# Side-chain swaps in a minibinder against a bacterial pyrophosphokinase

The target was bacterial 2-amino-4-hydroxy-6-hydroxymethyldihydropteridine pyrophosphokinase.

Target sequence: MKRKNTSVYIGVGSNLGDRKANIAKAIELVKLIKGVELKRSSSIYETEPVGGPPQGDFLNGVFEIETTLNPYRLLEELQKIEKHLGRKRTVKNGPRAVDLDILLFGKRKVESKNLKIPHPRMCKREFVLRGLKELVP

Starting minibinder sequence: MSDLNVDLEEGATEKQRAAAEAAWRTFKEIARRAKREGRLSDELLAKLLEAFEELIERGANEEEIRRIFLEILERQ

Co-folded model of the target and the binder:
Amino acid sequence: MKRKNTSVYIGVGSNLGDRKANIAKAIELVKLIKGVELKRSSSIYETEPVGGPPQGDFLNGVFEIETTLNPYRLLEELQKIEKHLGRKRTVKNGPRAVDLDILLFGKRKVESKNLKIPHPRMCKREFVLRGLKELVP
Amino acid sequence: MSDLNVDLEEGATEKQRAAAEAAWRTFKEIARRAKREGRLSDELLAKLLEAFEELIERGANEEEIRRIFLEILERQ
Repeated sequence: MKRKNTSVYIGVGSNLGDRKANIAKAIELVKLIKGVELKRSSSIYETEPVGGPPQGDFLNGVFEIETTLNPYRLLEELQKIEKHLGRKRTVKNGPRAVDLDILLFGKRKVESKNLKIPHPRMCKREFVLRGLKELVP
Repeated sequence: MSDLNVDLEEGATEKQRAAAEAAWRTFKEIARRAKREGRLSDELLAKLLEAFEELIERGANEEEIRRIFLEILERQ
């Protein structure tokens, strides 16, 4: 039996290598996930790290999908994409070519060790709020 | 076929599930209205998102949910 489609908002970011290409590749791979349909994307914008170690600027955006996947399956698929686009980990929890974060998953509230939805830092991150505002119809 | 609990989220009460439904619907309505009126700032969106989480957690009813979101909008 097919589950109803759920609107999901995903944050995307890159601060390593060819940042535009990393984001473009990530979104194209998300579109290939069975049970996922890309609906809308925000603009892609440059942001400065705030309060963290010195680092190059991020390119960030937010995109909306519709999906029949549950949140844990979607997380697994997003993590596969992050791993695929990262070449090798040279340090524990080292940088990745792209970050994909589930921000909102329809009405769902998820509170587990490996997944928190709504995303716990989105309300404090200007770049997330900017992208989400662009996607409000 | 037995009448099992369908689609209950892990640890969620029935009130929390009902609150989630109403909060999501109302959040979208209010955010859309605020944007249409040129009032959807980062600060407003952040407050709406925070209220969304809190209202679900405490299992608020639909009337309370609508009142809280409208109050947040009116204060901006």

Every target–binder complex here was modeled, so structures and binding outcomes alike are predictions, not measurements.

1. The first design made the swap R25D in helix 1 of the binder, where the arginine had no lasting contact with the target. Computed binding went up sharply, and this became the working design. The aspartate found no regular partner either, so direct contacts do not explain the gain. Since helix 1 lay against the target's K107, part of a run of basic residues, trading a positive charge for a negative one may have eased repulsion.

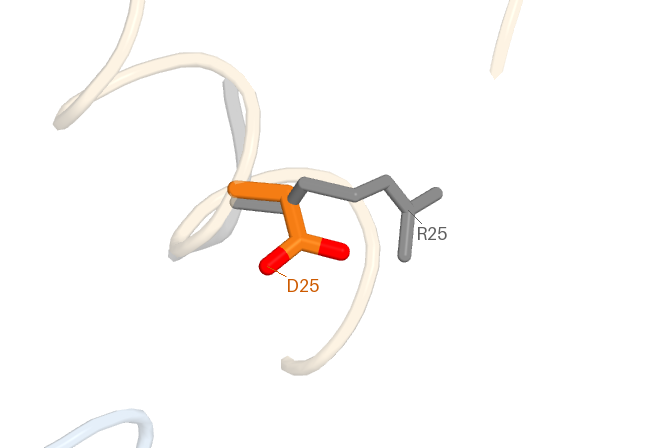
R25D is shown with the old side chain gray and the new one orange; target residues, blue in close-ups, are too distant to appear here. In every panel, a dashed line is a polar contact in that particular model; the text counts only contacts that most of the models share.

2. E21D and A31F in helix 1 were combined with A46V in helix 2. E21 had formed a salt bridge with target K107, while A31 sat against target V136 and A46 against target C123 and L129. The set was predicted to be highly deleterious and was dropped. The binder could not be placed reliably. Larger side chains may have crowded the alanine sites, or the shorter aspartate may have fallen short of the lysine.

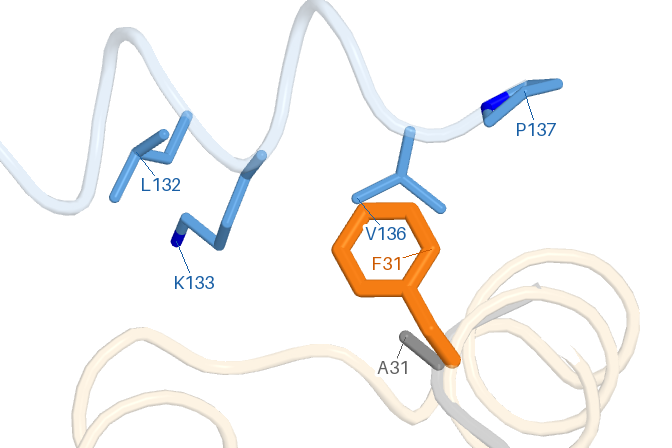
A31F is shown with target L132, K133, V136 and P137.

3. This design carried E9K in a binder loop, plus L45F and L49V in helix 2. E9 had been salt-bridged to target R108, L45 had touched target L129, L132 and K133, and L49 had met target L104, M122 and C123. Computed binding went down steeply, so the working design stood. No dependable complex emerged. A lysine facing an arginine would be repelled, and valine reaches less far than leucine, but no single swap can be blamed.

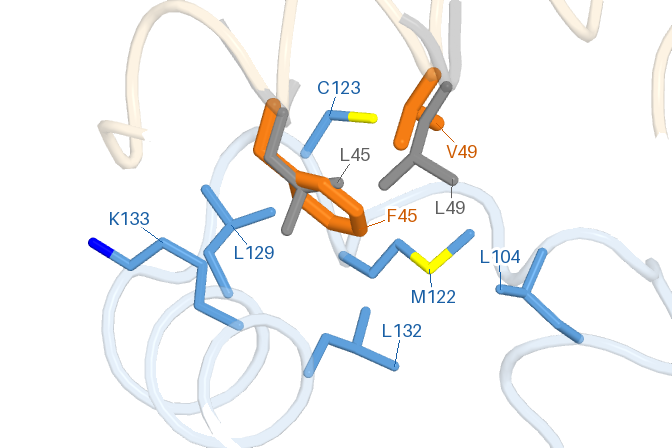
L45F and L49V appear among target L104, M122, C123, L129, L132 and K133.

4. The loop swap L8E was joined by A31Y and K35I in helix 1. L8 had rested on target K109, and both A31 and K35 on target V136; K35 also hydrogen-bonded to the target backbone at K133, E134 and V136. Together the swaps were predicted to impair binding severely, and none was kept. The binder's position was left uncertain. An isoleucine side chain cannot donate hydrogen bonds, and tyrosine may have been too bulky for the alanine's space.

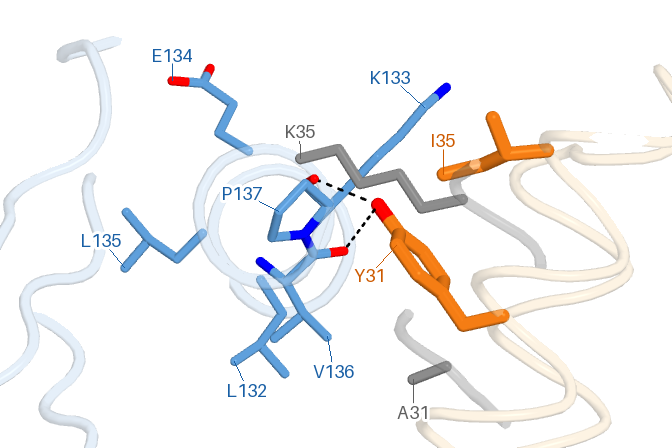
K35I and A31Y are drawn beside the target stretch from L132 to P137.

5. Aromatic side chains entered both helices through E21W, A31W and L45F. E21 had paired with target K107, A31 had touched target V136, and L45 had lain against target L129, L132 and K133. The combination was predicted to be very harmful and was discarded. It gave no trustworthy arrangement to inspect. Every design with a ring at binder position 31 fared badly, which suggests limited room there, although other swaps always came along.

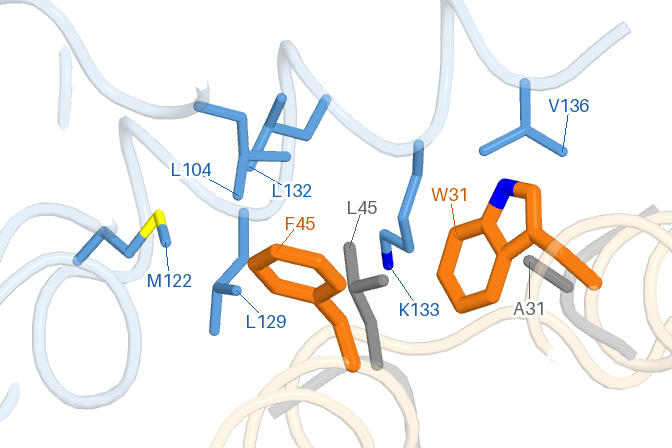
L45F and A31W are shown near target L104, M122, L129, L132, K133 and V136.

6. Next came L8H in the loop, with E14A and K35E in helix 1. L8 had contacted target K109, E14 had no regular partner, and K35 had touched target V136 and hydrogen-bonded to the backbone there and at K133 and E134. Computed binding went up, and all three swaps entered the working design. H8 and A14 made no lasting contacts, while E35 lost the hydrogen bonds and leaned on target P137. The binder shifted, bringing its A12 and A20 onto target K109 and its W24 onto target Y9. In exchange, A20 left target K107, E21 lost its salt bridge to that lysine, and W24 left target G106. The gain may reflect this reseating more than any one side chain.

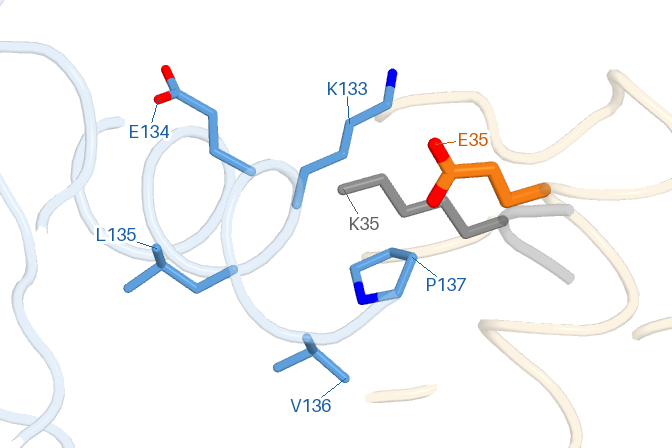
K35E is drawn alongside target residues K133 through P137.

7. V6F, E10S and A12K all fell in the loop before the binder's first helix. V6 had no consistent target contact, E10 grazed target E111 and S112, and A12 rested against target K109. A large fall in computed binding followed, and the swaps were set aside. With no reliable complex to examine, one plausible cause is that K12 put bulk and positive charge next to the target's lysine.

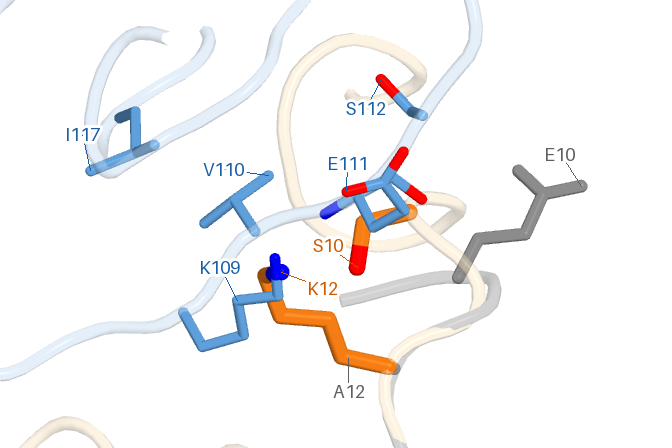
E10S and A12K appear with target K109, V110, E111, S112 and I117.

8. This design combined D25E and K28Y in helix 1 with L45F in helix 2. In the working design, D25 now formed a salt bridge with target K107, K28 brushed target V136, and L45 contacted target L129 and K133. The trio was predicted to be strongly deleterious and was not carried forward. The modeled binder had no clear placement. Glutamate preserves the charge at position 25, so added ring bulk is a possible cause, but the effects cannot be separated.

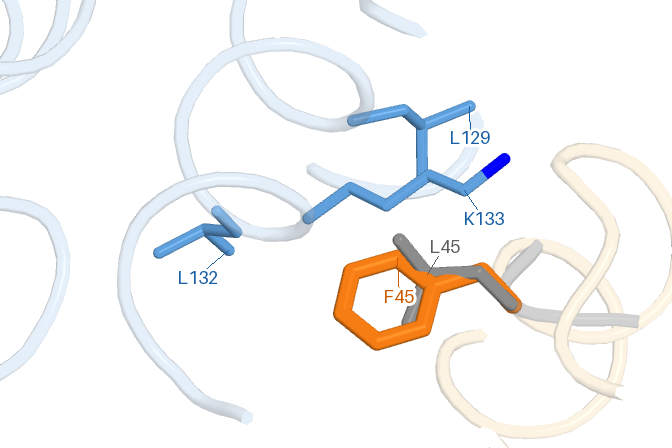
L45F is shown against target L129, L132 and K133.

9. E53D shortened an acidic side chain in helix 2 that had hydrogen-bonded to the target backbone at R121, M122 and C123. Computed binding went down sharply, and E53 stayed. The variant's contacts could not be established. Because the charge was unchanged, reach is the likely issue: backbone groups have little freedom to move toward a carboxylate held on a shorter arm.

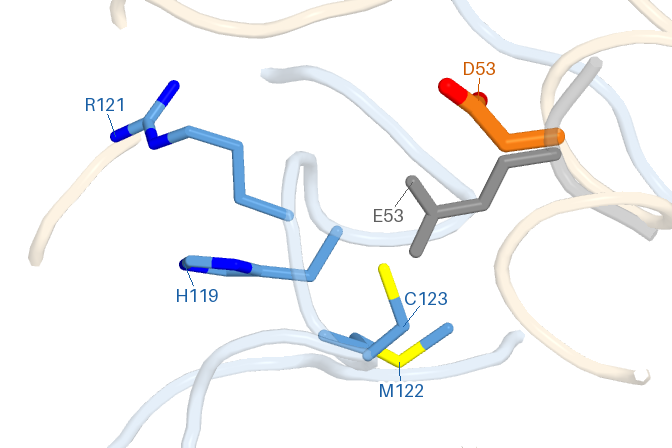
E53D is drawn with target H119, R121, M122 and C123.

10. W24Y exchanged one aromatic residue for another in helix 1, where the tryptophan had nestled among target Y9, L104, K107 and V136. The swap was predicted to impair binding greatly, so the working design kept W24. No convincing bound arrangement was found. Tyrosine's single ring probably could not cover the mostly nonpolar surface spanned by the larger indole.

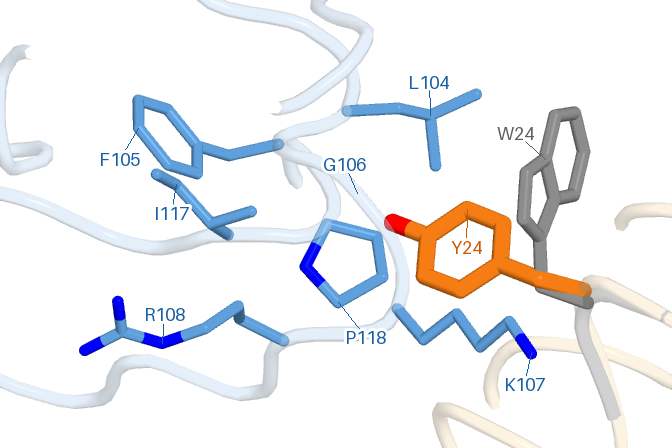
W24Y appears beside target residues L104 through R108, I117 and P118.

11. In the binder's loop, E10N replaced a glutamate that had only glancing contact with target E111 and S112. It was predicted to be very harmful and was rejected. The binder's placement became unreliable, which such light contacts do not explain. The loop's shape, or its negative charge near the target's basic stretch, may have mattered.

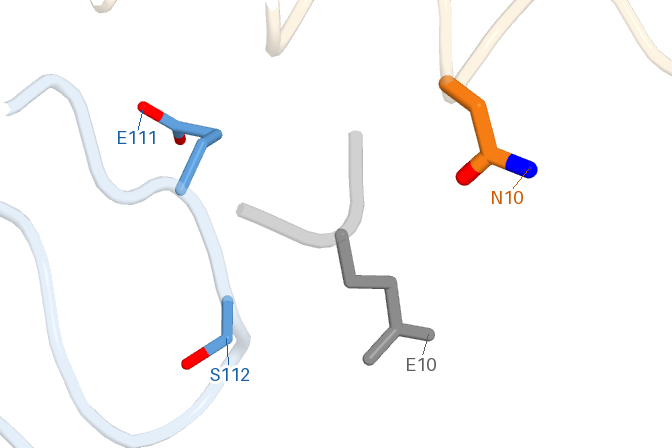
E10N is shown next to target E111 and S112.

12. R32I put a branched hydrophobic residue into helix 1, where the arginine had lain against target P137. Computed binding dropped a long way, and R32 was retained. The model offered no dependable new contacts. Isoleucine is shorter and stiffer than arginine and lacks its polar tip, so it may have been unable to reach along this end of the target.

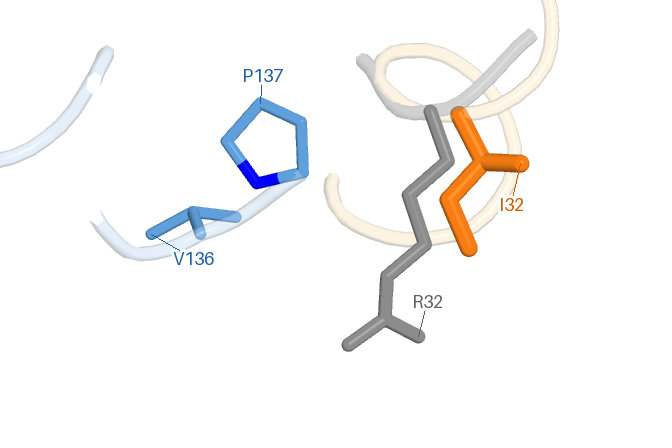
R32I is drawn near target V136 and P137.

13. The loop swap G11A accompanied L49F and E53K in helix 2. G11 had skimmed target E111, L49 had touched target M122 and C123, and E53 had hydrogen-bonded to the target backbone from R121 to C123. The design was predicted to be highly deleterious and went no further. The binder sat in a different orientation, with A11 faintly touching target P120, R121 and K124, and F49 on target L129 and K133. K53 contacted target L129 and formed a salt bridge with target E126. Reversing the charge probably removed the backbone anchor, and the new salt bridge evidently did not make up for what was lost.

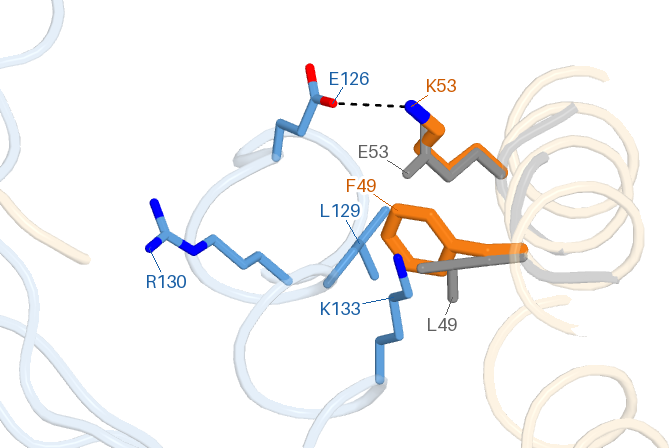
L49F and E53K are shown with target E126, L129, R130 and K133.

14. F52W enlarged a ring in helix 2 that had fitted against target L104 and P118. Computed binding went down heavily, leaving F52 in place. The complex could not be modeled with any certainty. The site seems sized for a phenyl ring, and tryptophan's extra width or polar ring nitrogen may have disturbed the fit.

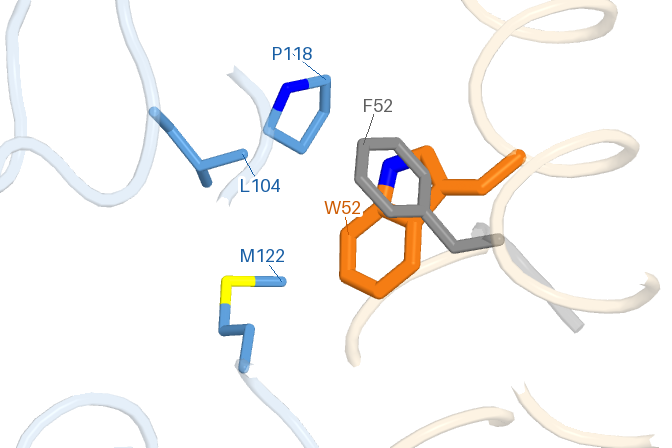
F52W appears among target L104, P118 and M122.

15. D25E in helix 1 was tried with E50K and E53M in helix 2. D25 had been salt-bridged to target K107, E50 had touched target C123, and E53 had held the target backbone from R121 to C123. These swaps were predicted to impair binding severely and were dropped. E25 kept the salt bridge, but K50 only grazed target C123, and binder A46 lost touch with target L129. M53 lay against target P118 and P120 without the backbone hydrogen bonds. Their loss is the likeliest cause, though the charge reversal at position 50 may have contributed.

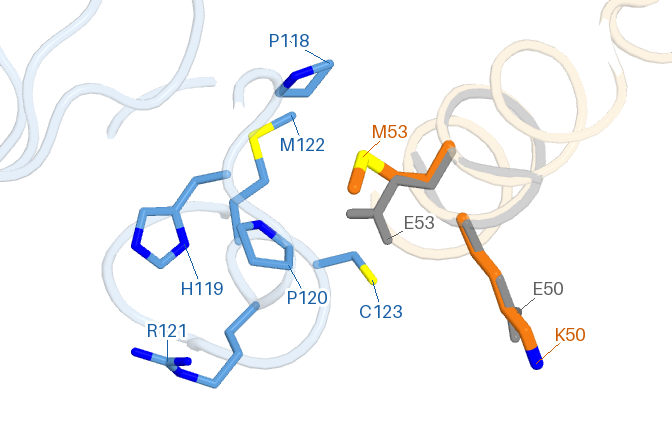
E53M and E50K are drawn along target residues P118 through C123.

16. This design brought together V6L in the loop and E21Q and W24H in helix 1. V6 had lacked a regular partner, E21 had leaned on target K107, and W24 had contacted target Y9, L104, K107 and V136. The predicted effect was very harmful, and the working design was unchanged. No well-defined complex resulted. Histidine is smaller and more polar than tryptophan, so lost nonpolar contact would fit both this result and W24Y, although the other swaps cannot be excluded.

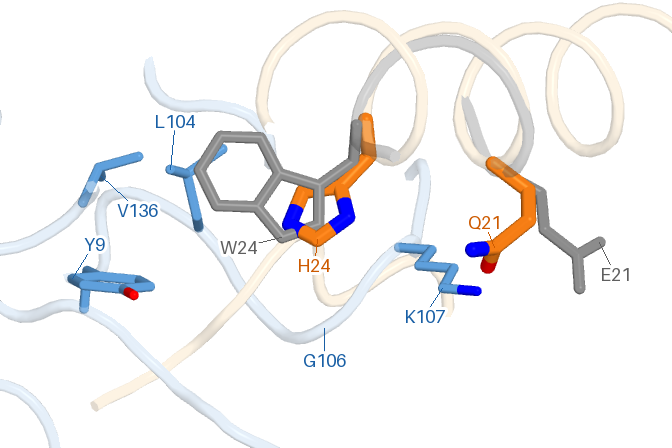
W24H and E21Q are shown with target Y9, L104, G106, K107 and V136.

17. E53Q kept the length but removed the charge of the helix 2 glutamate that bonded to the target backbone at R121, M122 and C123. Computed binding fell steeply, and the swap was not kept. Q53 hydrogen-bonded to the backbone of target H119 instead, and the binder shifted, parting its R32 from target P137 and its L49 from target M122. Taken with E53D, this suggests that the site needs both a carboxylate and glutamate's reach.

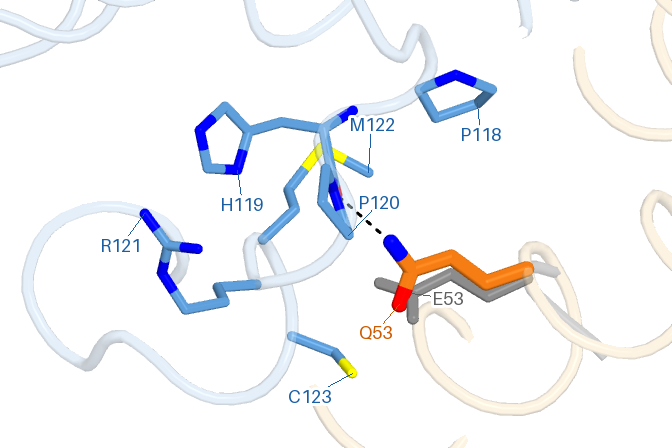
E53Q appears beside the target segment from P118 to C123.

18. H8Y in the loop was combined with E35K in helix 1 and L45F in helix 2. H8 had no lasting target contact, E35 had touched target P137, and L45 had rested on target L129 and K133. The set was predicted to be beneficial and became the working design. Y8 still had no regular partner, and K35, the starting residue restored, kept the contact with target P137. F45 reached target L132 and P137 as well as L129 and K133, and binder E53 gained close contact with target C123. Fuller coverage of the hydrophobic patch by phenylalanine is a plausible reason, but L45F was never tested alone. Its presence here and in designs 3, 5 and 8 shows why a poor combination does not condemn each of its swaps.

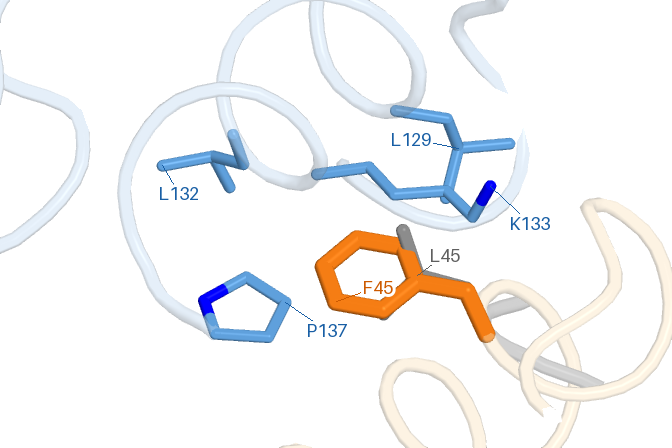
L45F is drawn with target L129, L132, K133 and P137.

Design 18 was the best overall, with computed binding far above that of the start and a confidently modeled interface. It differed from the starting binder by L8Y, E14A, R25D and L45F.

Final sequence: MSDLNVDYEEGATAKQRAAAEAAWDTFKEIARRAKREGRLSDELFAKLLEAFEELIERGANEEEIRRIFLEILERQ

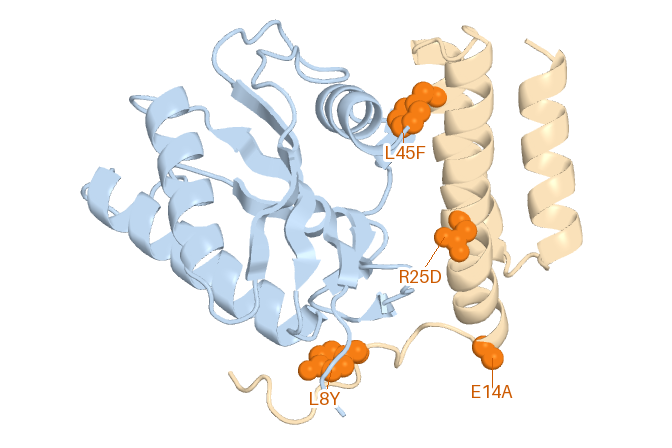
The whole final complex is shown with the target pale blue, the binder pale orange and the side chains that differ from the start as orange spheres.

Against this target, the predictions favored a closely fitted hydrophobic face with a precise polar anchor. Single swaps supported tryptophan at binder position 24, against target Y9, L104, K107 and V136, and phenylalanine at 52, against target L104 and P118. They also supported glutamate at 53, for the target backbone around M122 and C123, and arginine at 32, beside target V136 and P137. With less direct evidence, the favored face included phenylalanine at 45 and leucine at 49 around target L129, and small residues at 31 and 46.

Around that face, the predictions favored acidic binder residues opposite the target's lysines. In the final model, binder D25 paired with target K107, D42 with K133, E50 with K124 and E57 with K109, though only position 25 was tested alone. The changes to avoid, by these predictions, were shrinking the binder's W24, enlarging F52, shortening or neutralizing E53, and replacing R32 with isoleucine or the lightly engaged E10 with asparagine. Aromatic rings at binder position 31 and added lysines near the target's basic stretch were probably unfavorable too.